The target is a sensor of blue light using FAD, from Roseobacteraceae, possibly a single domain of the protein: MEYLVYRSKALVLPDSASCQSIVAISAMKNLLFGLTGFLHVEDGLFIQYLEGPPRQLWDLYSRLQFDERHTNMKLLGHGELRRPRFRKWSMGYSSSNVMSLKEFMAEATFKKTPEQASCAEAIWFLMGASARIDLGISSSV

The starting design is an 81-residue minibinder: SRALESVIIKLKVLGDELKEFIDDEKYNEEKREKVEISRILYNMAQELLGKAGKISDEEFKKRYREIFAIASFEGILDEIF

The predicted pose of the binder on its target:
Amino acid sequence: MEYLVYRSKALVLPDSASCQSIVAISAMKNLLFGLTGFLHVEDGLFIQYLEGPPRQLWDLYSRLQFDERHTNMKLLGHGELRRPRFRKWSMGYSSSNVMSLKEFMAEATFKKTPEQASCAEAIWFLMGASARIDLGISSSV
Amino acid sequence: SRALESVIIKLKVLGDELKEFIDDEKYNEEKREKVEISRILYNMAQELLGKAGKISDEEFKKRYREIFAIASFEGILDEIF
């Protein structure tokens, strides 16, 4: 199986009805095609990790380039996997309410902006957001 | 604090990925040294996680940065992420 990570400019607001539709449709399609993944939306930025069978994975990536809900899509990295990183998520989702990418990247070990995240740093962040949801930790009151 | 919670989550994910790497490669002679370093880092990470809320935020972050520096310098981050 393979994975990819990309970033793009989000043309929809975090936690909006449009974002909910993206997540629901992606979850349904991913279930049908044996894909799993995680999407984060923050301050006009999408970061998404996708994994699964190579043919379905890259077909999805190609279709995402024509999705009008984002623009300026940039592949951060891709590779091979022994096992999925996001087994429980047909499509996981977070916004800054779960975990802030800006704060994650600004931390002293990185000292970067969200747009400067490497593929490895993006993966680390998305796994962190997933773990925070699993632990029931919320930044909202 | 939120800042400390972010570092705790980073450390937890790092620990989980170190354990996966150790389990995957423990019989791989080509990666024996990285597996041994990863065992040390895993033990350091689990010990530090156990001290969350029991030591100052500054001391916790300092110890986290030490673990990160070793993982980065030894090429472990490239193996697990």

The site centres on a target helix bearing Ala120, Trp124 and Met127, flanked by Phe104, Thr109 and Phe110 and edged by charged residues such as Arg82, Arg83, Glu107 and Arg132. All structures and binding effects here are computed, not measured. Each trial makes one mutation in the reference, the best binder so far, initially the starting design.

Trial 1. Binder Phe81 rests against target Ala120, Trp124 and Met127, and its backbone hydrogen-bonds to Arg85. What does p.Phe81Tyr do?

Prediction: The mutation is expected to hurt badly, leaving no reliable bound structure. The added hydroxyl probably suits this nonpolar patch poorly.

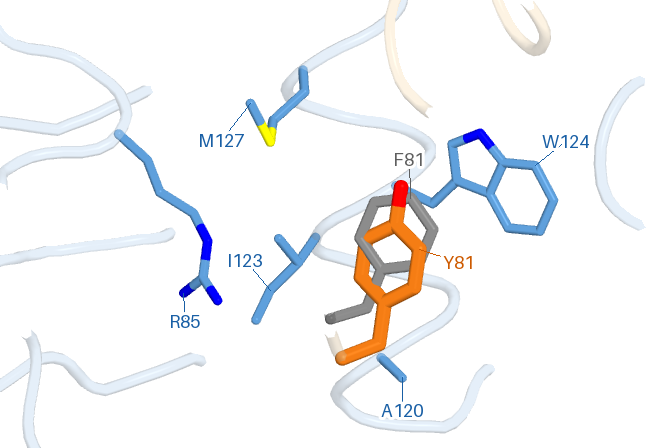
p.Phe81Tyr (old side chain gray, new orange) beside target Ala120, Trp124 and Met127 (blue). These views use one predicted model apiece and draw its polar contacts as dashes; only those that persist from model to model count as bonds in the text.

Trial 2. Val13, in binder helix 1, touches target Trp124 and Met127. How does p.Val13Leu fare?

Prediction: This variant is predicted to bind much more weakly and cannot be placed confidently. Leucine is also hydrophobic, so its extra length may be the problem.

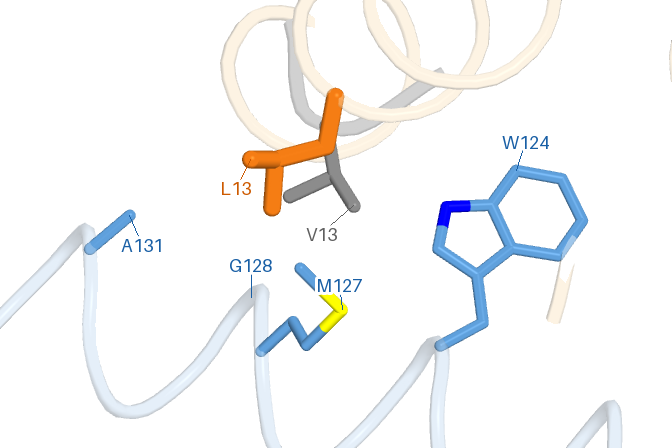
p.Val13Leu with target Trp124, Met127 and Gly128.

Trial 3. What if p.Phe81Leu removes the binder's terminal ring from target Ala120, Trp124 and Met127?

Prediction: Much weaker binding is expected, with no dependable pose. Together with tyrosine, leucine suggests that this patch needs both phenylalanine's shape and its nonpolar character.

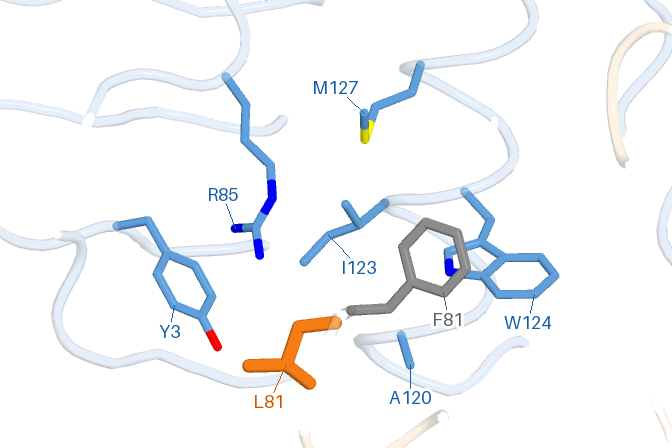
p.Phe81Leu with target Ala120, Ile123 and Trp124.

Trial 4. How does an aromatic ring, introduced by p.Val13Tyr, compare with valine against target Trp124 and Met127?

Prediction: It is expected to hurt greatly, and the binder's placement becomes uncertain. The ring probably needs more room than the facing helices allow.

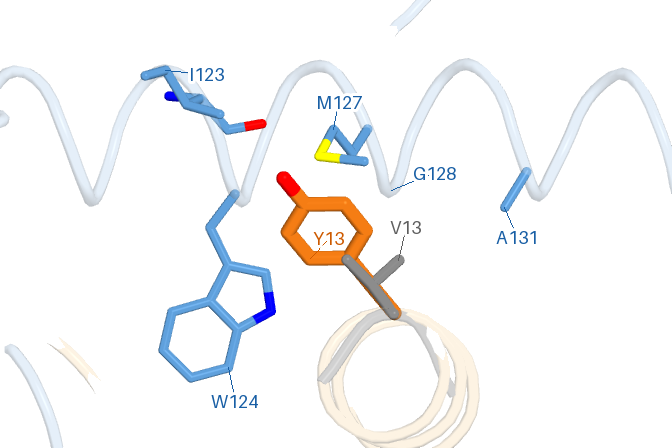
p.Val13Tyr overlaid on the reference pose, with target Trp124 and Met127.

Trial 5. Phe68, in binder helix 3, lies against target Thr109, Phe110 and Trp124. What follows from p.Phe68Leu?

Prediction: Binding is predicted to stay about the same, so the reference stands. Leucine keeps target Phe110 and Trp124 and trades Thr109 for Ala108, suggesting that the ring is dispensable.

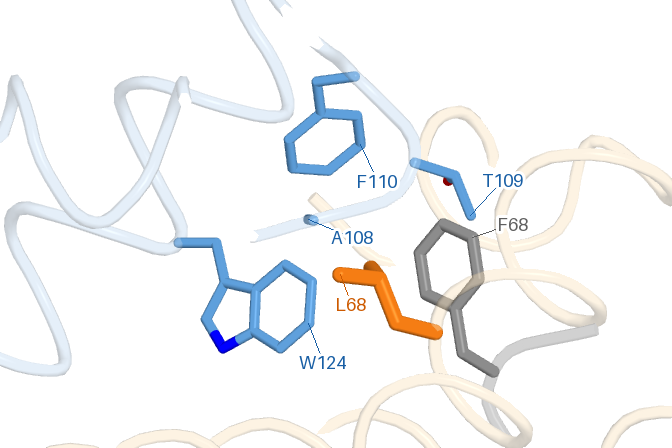
p.Phe68Leu with target Ala108, Phe110 and Trp124.

Trial 6. What happens when p.Val13His puts a polar ring where valine meets target Trp124 and Met127?

Prediction: The design is predicted to bind far more weakly, without a trustworthy pose. All three replacements at this position are larger than valine, which points to crowding.

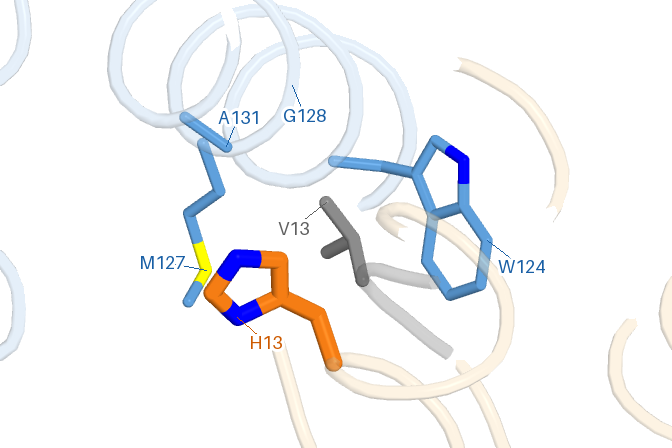
p.Val13His with target Trp124, Met127 and Gly128.

Trial 7. Ile80, in binder helix 4, only grazes target Arg85. What is the effect of p.Ile80Glu?

Prediction: The mutation is expected to hurt severely, and no convincing complex emerges. Isoleucine's slight contact does not explain so large a loss.

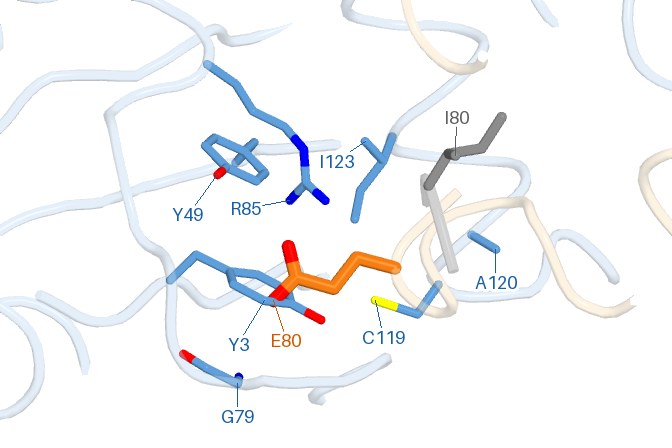
p.Ile80Glu overlaid on the reference pose, with target Tyr3, Arg85 and Ile123.

Trial 8. Glu17, in binder helix 1, leans on target Met127. Does shortening it through p.Glu17Asp matter?

Prediction: Far weaker binding is predicted, with the new contacts uncertain. The charge is unchanged, so aspartate's shorter reach or lower helix propensity may be responsible.

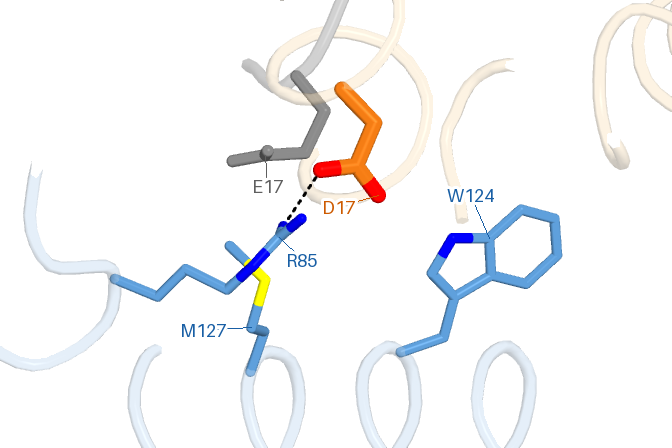
p.Glu17Asp with target Arg85, Trp124 and Met127.

Trial 9. What if p.Phe68Val puts a small branched side chain where phenylalanine meets target Thr109, Phe110 and Trp124?

Prediction: This variant is predicted to bind much more tightly and becomes the reference. Valine keeps those partners, while binder Tyr64 gains target Trp124 and binder Ile9 gains target Leu135, although binder Lys10 and Arg65 give up some contact. Valine, smaller than leucine, may let the neighbouring side chains settle closer.

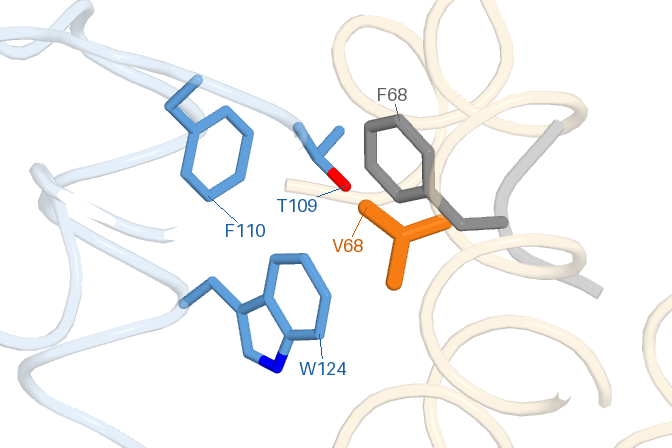
p.Phe68Val with target Thr109, Phe110 and Trp124.

Trial 10. With Val68 in place, binder Glu17 still touches target Met127. How does p.Glu17Asp fare in this setting?

Prediction: Again it is expected to hurt greatly, with no reliable pose. Aspartate's drawback seems independent of the change at position 68.

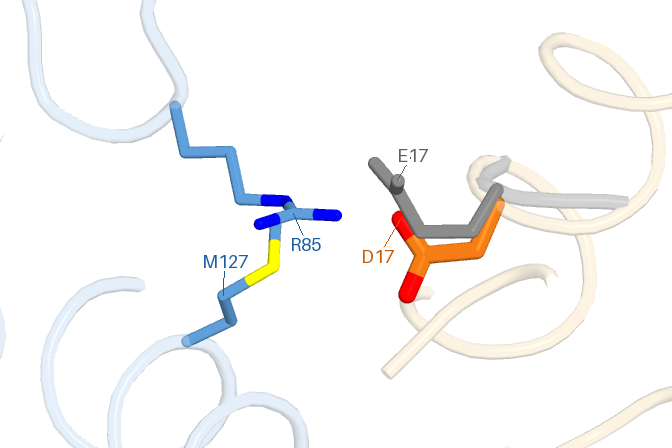
p.Glu17Asp overlaid on the reference pose, with target Arg85 and Met127.

Trial 11. Leu77, in binder helix 4, presses against target Trp124. What does p.Leu77Val do?

Prediction: The design is predicted to bind much more weakly. Valine scarcely reaches Trp124, binder Val68 loses target Phe110, and binder Ile9 loses target Leu135. Leucine's length probably supports the surrounding hydrophobic cluster.

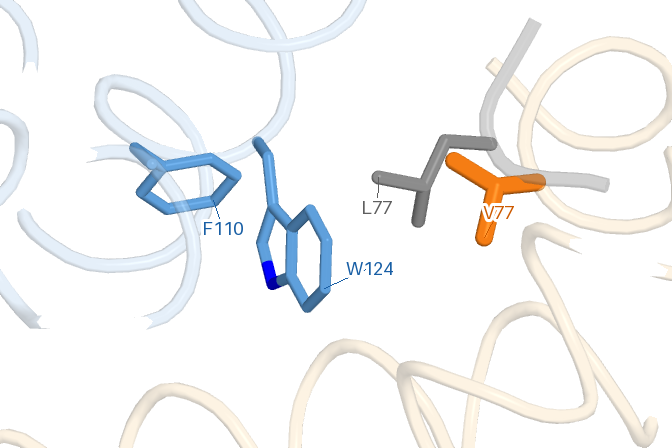
p.Leu77Val with target Phe110 and Trp124.

Trial 12. What happens when p.Glu17Leu replaces the binder's acid beside target Met127 with a hydrocarbon?

Prediction: It is expected to hurt badly, and the binder cannot be positioned with confidence. Hydrophobicity alone appears insufficient here, even beside a methionine.

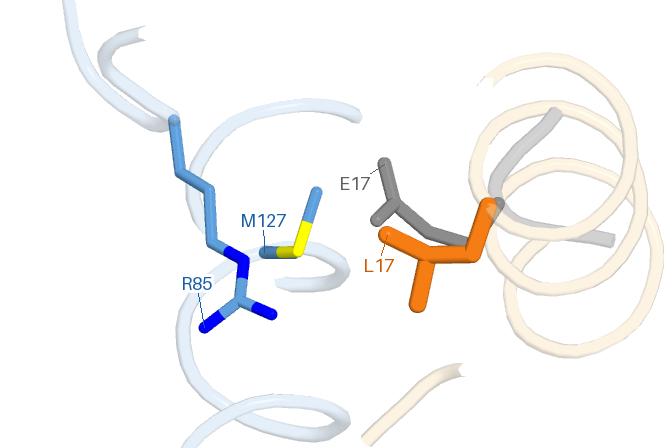
p.Glu17Leu with target Arg85 and Met127.

Trial 13. Arg65, in binder helix 3, now just brushes target Ala108 and Thr109. How does p.Arg65Lys compare?

Prediction: Binding is expected to be essentially unchanged, and arginine stays. Lysine keeps the charge and skims Thr109, apparently swapping one marginal contact for another.

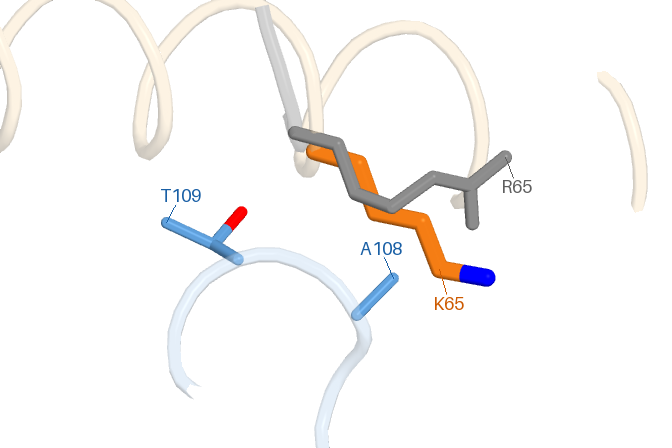
p.Arg65Lys with target Ala108 and Thr109.

Trial 14. What does p.Glu17Val do at the binder glutamate that contacts target Met127?

Prediction: The variant is predicted to bind about as tightly as the reference, which keeps Glu17. Valine maintains the Met127 contact, so the charge seems unnecessary. The contacts do not explain why valine is tolerated and leucine is not.

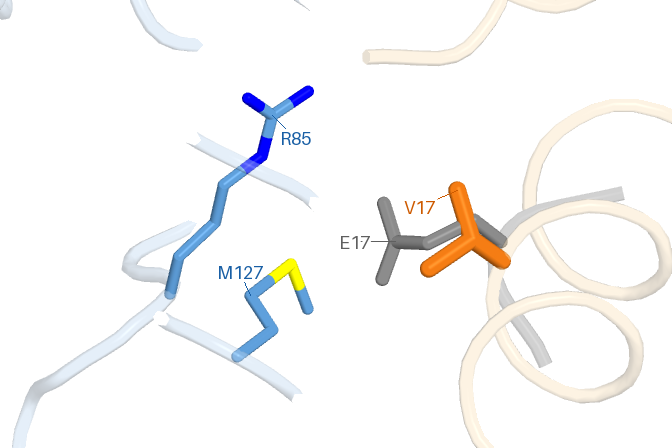
p.Glu17Val with target Arg85 and Met127.

Trial 15. Tyr64, in binder helix 3, sits against target Trp124. What follows from p.Tyr64His?

Prediction: Weaker binding is expected. Histidine still touches Trp124, but its smaller, more polar ring probably covers the tryptophan less well.

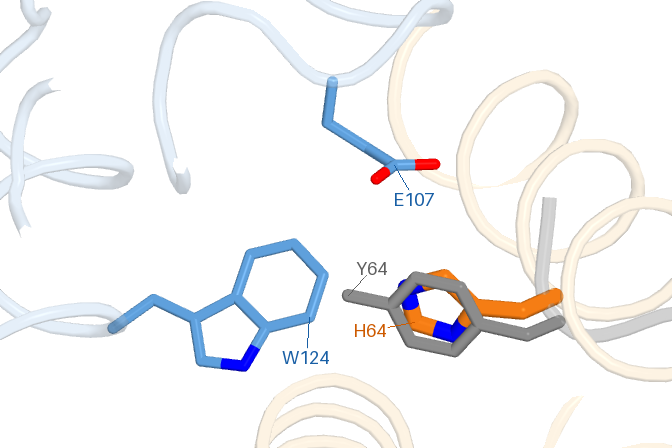
p.Tyr64His with target Glu107 and Trp124.

Trial 16. In the current reference, binder Ile80 makes a backbone hydrogen bond to target Arg85. What does p.Ile80Glu do here?

Prediction: As before, it is expected to hurt severely and leaves the pose uncertain. Glutamate could make the same backbone bond, so the cause may be lost hydrophobic bulk or an ill-placed charge.

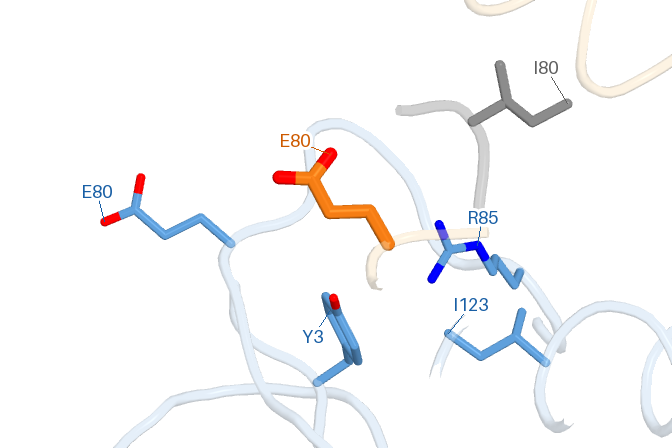
p.Ile80Glu overlaid on the reference pose, with target Glu80, Arg85 and Ile123.

Trial 17. Phe73, in binder helix 3, has no lasting contact with the target. What is the effect of p.Phe73Lys?

Prediction: The mutation is expected to help and joins the reference. Lysine makes no consistent contact either, so the interface does not explain the gain. A charged side chain may simply suit this part of the binder better.

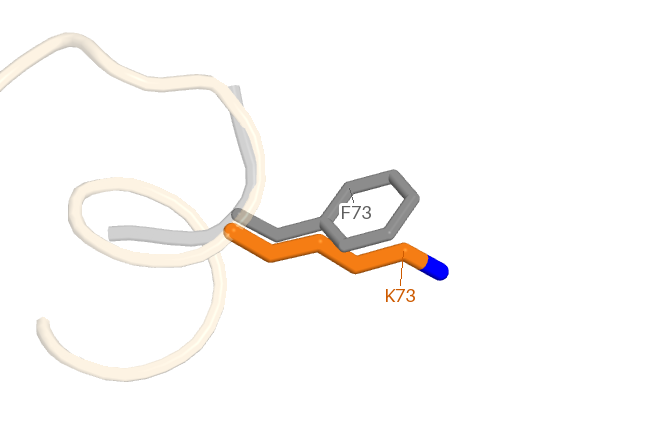
p.Phe73Lys, with no target residue near enough to draw.

Trial 18. Ala69, in binder helix 3, lightly touches target Thr109. How does the larger side chain of p.Ala69Ile fare?

Prediction: Little change in binding is expected, and alanine is retained. Isoleucine makes fuller contact with Thr109, but extra packing on this target loop seems to add little.

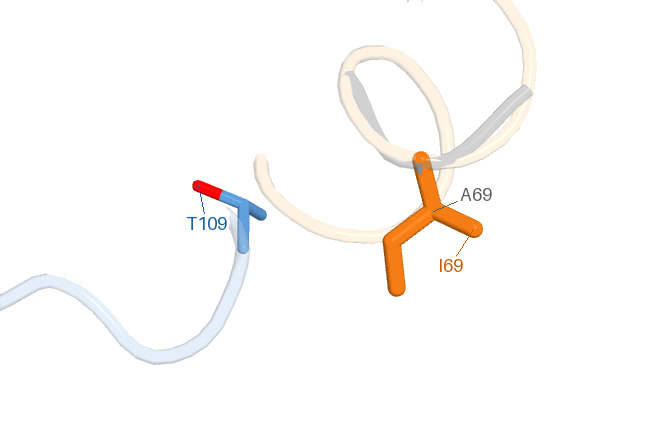
p.Ala69Ile with target Thr109.

Trial 19. Lys10, in binder helix 1, lies along target Met99, Phe104 and Trp124, with a backbone hydrogen bond to Trp124. What does p.Lys10Asn do?

Prediction: The variant is predicted to bind more tightly and becomes the reference. Asparagine gives up Met99 but keeps the other contacts. Binder Ile9 picks up target Met99, and binder Val7 and Lys61 reach target Glu107, while binder Ile80 loses its bond to target Arg85. The shorter, neutral side chain may make room for its neighbours.

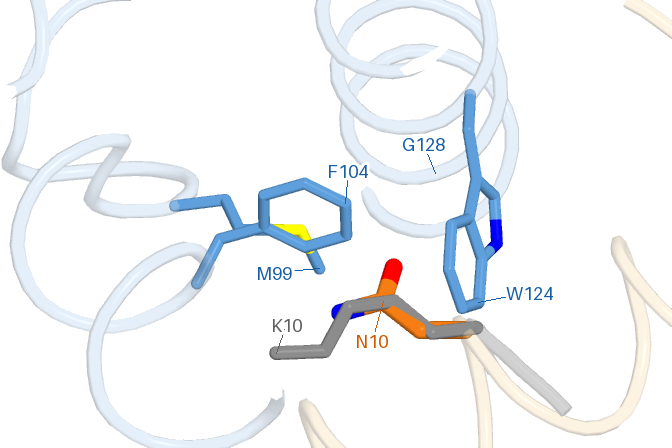
p.Lys10Asn with target Met99, Phe104 and Trp124.

The best design overall carries p.Lys10Asn, p.Phe68Val and p.Phe73Lys, and is predicted to bind much more tightly than the start: SRALESVIINLKVLGDELKEFIDDEKYNEEKREKVEISRILYNMAQELLGKAGKISDEEFKKRYREIVAIASKEGILDEIF

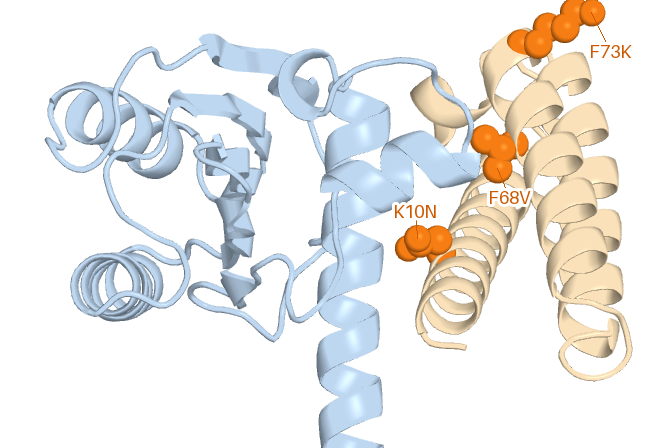
The whole final complex, with the target pale blue, the binder pale orange and side chains that differ from the start as orange spheres.

The predictions favor a closely fitted, largely hydrophobic surface around target Trp124 and Met127. On the binder, that means compact valines at 13 and 68, leucine's reach at 77, phenylalanine at 81, and tyrosine over histidine at 64. Asparagine is preferred to lysine at 10 and, away from the interface, lysine to phenylalanine at 73. Position 17 accepts glutamate or valine, while 65 and 69 tolerate the changes tried. At the rim, binder Glu5, Glu20, Asp24 and Glu25 form modelled salt bridges with target arginines, though no trial tests their value.

The predictions argue against enlarging binder Val13, shortening Leu77, replacing Phe81 with tyrosine or leucine, placing aspartate or leucine at 17, or putting glutamate at 80.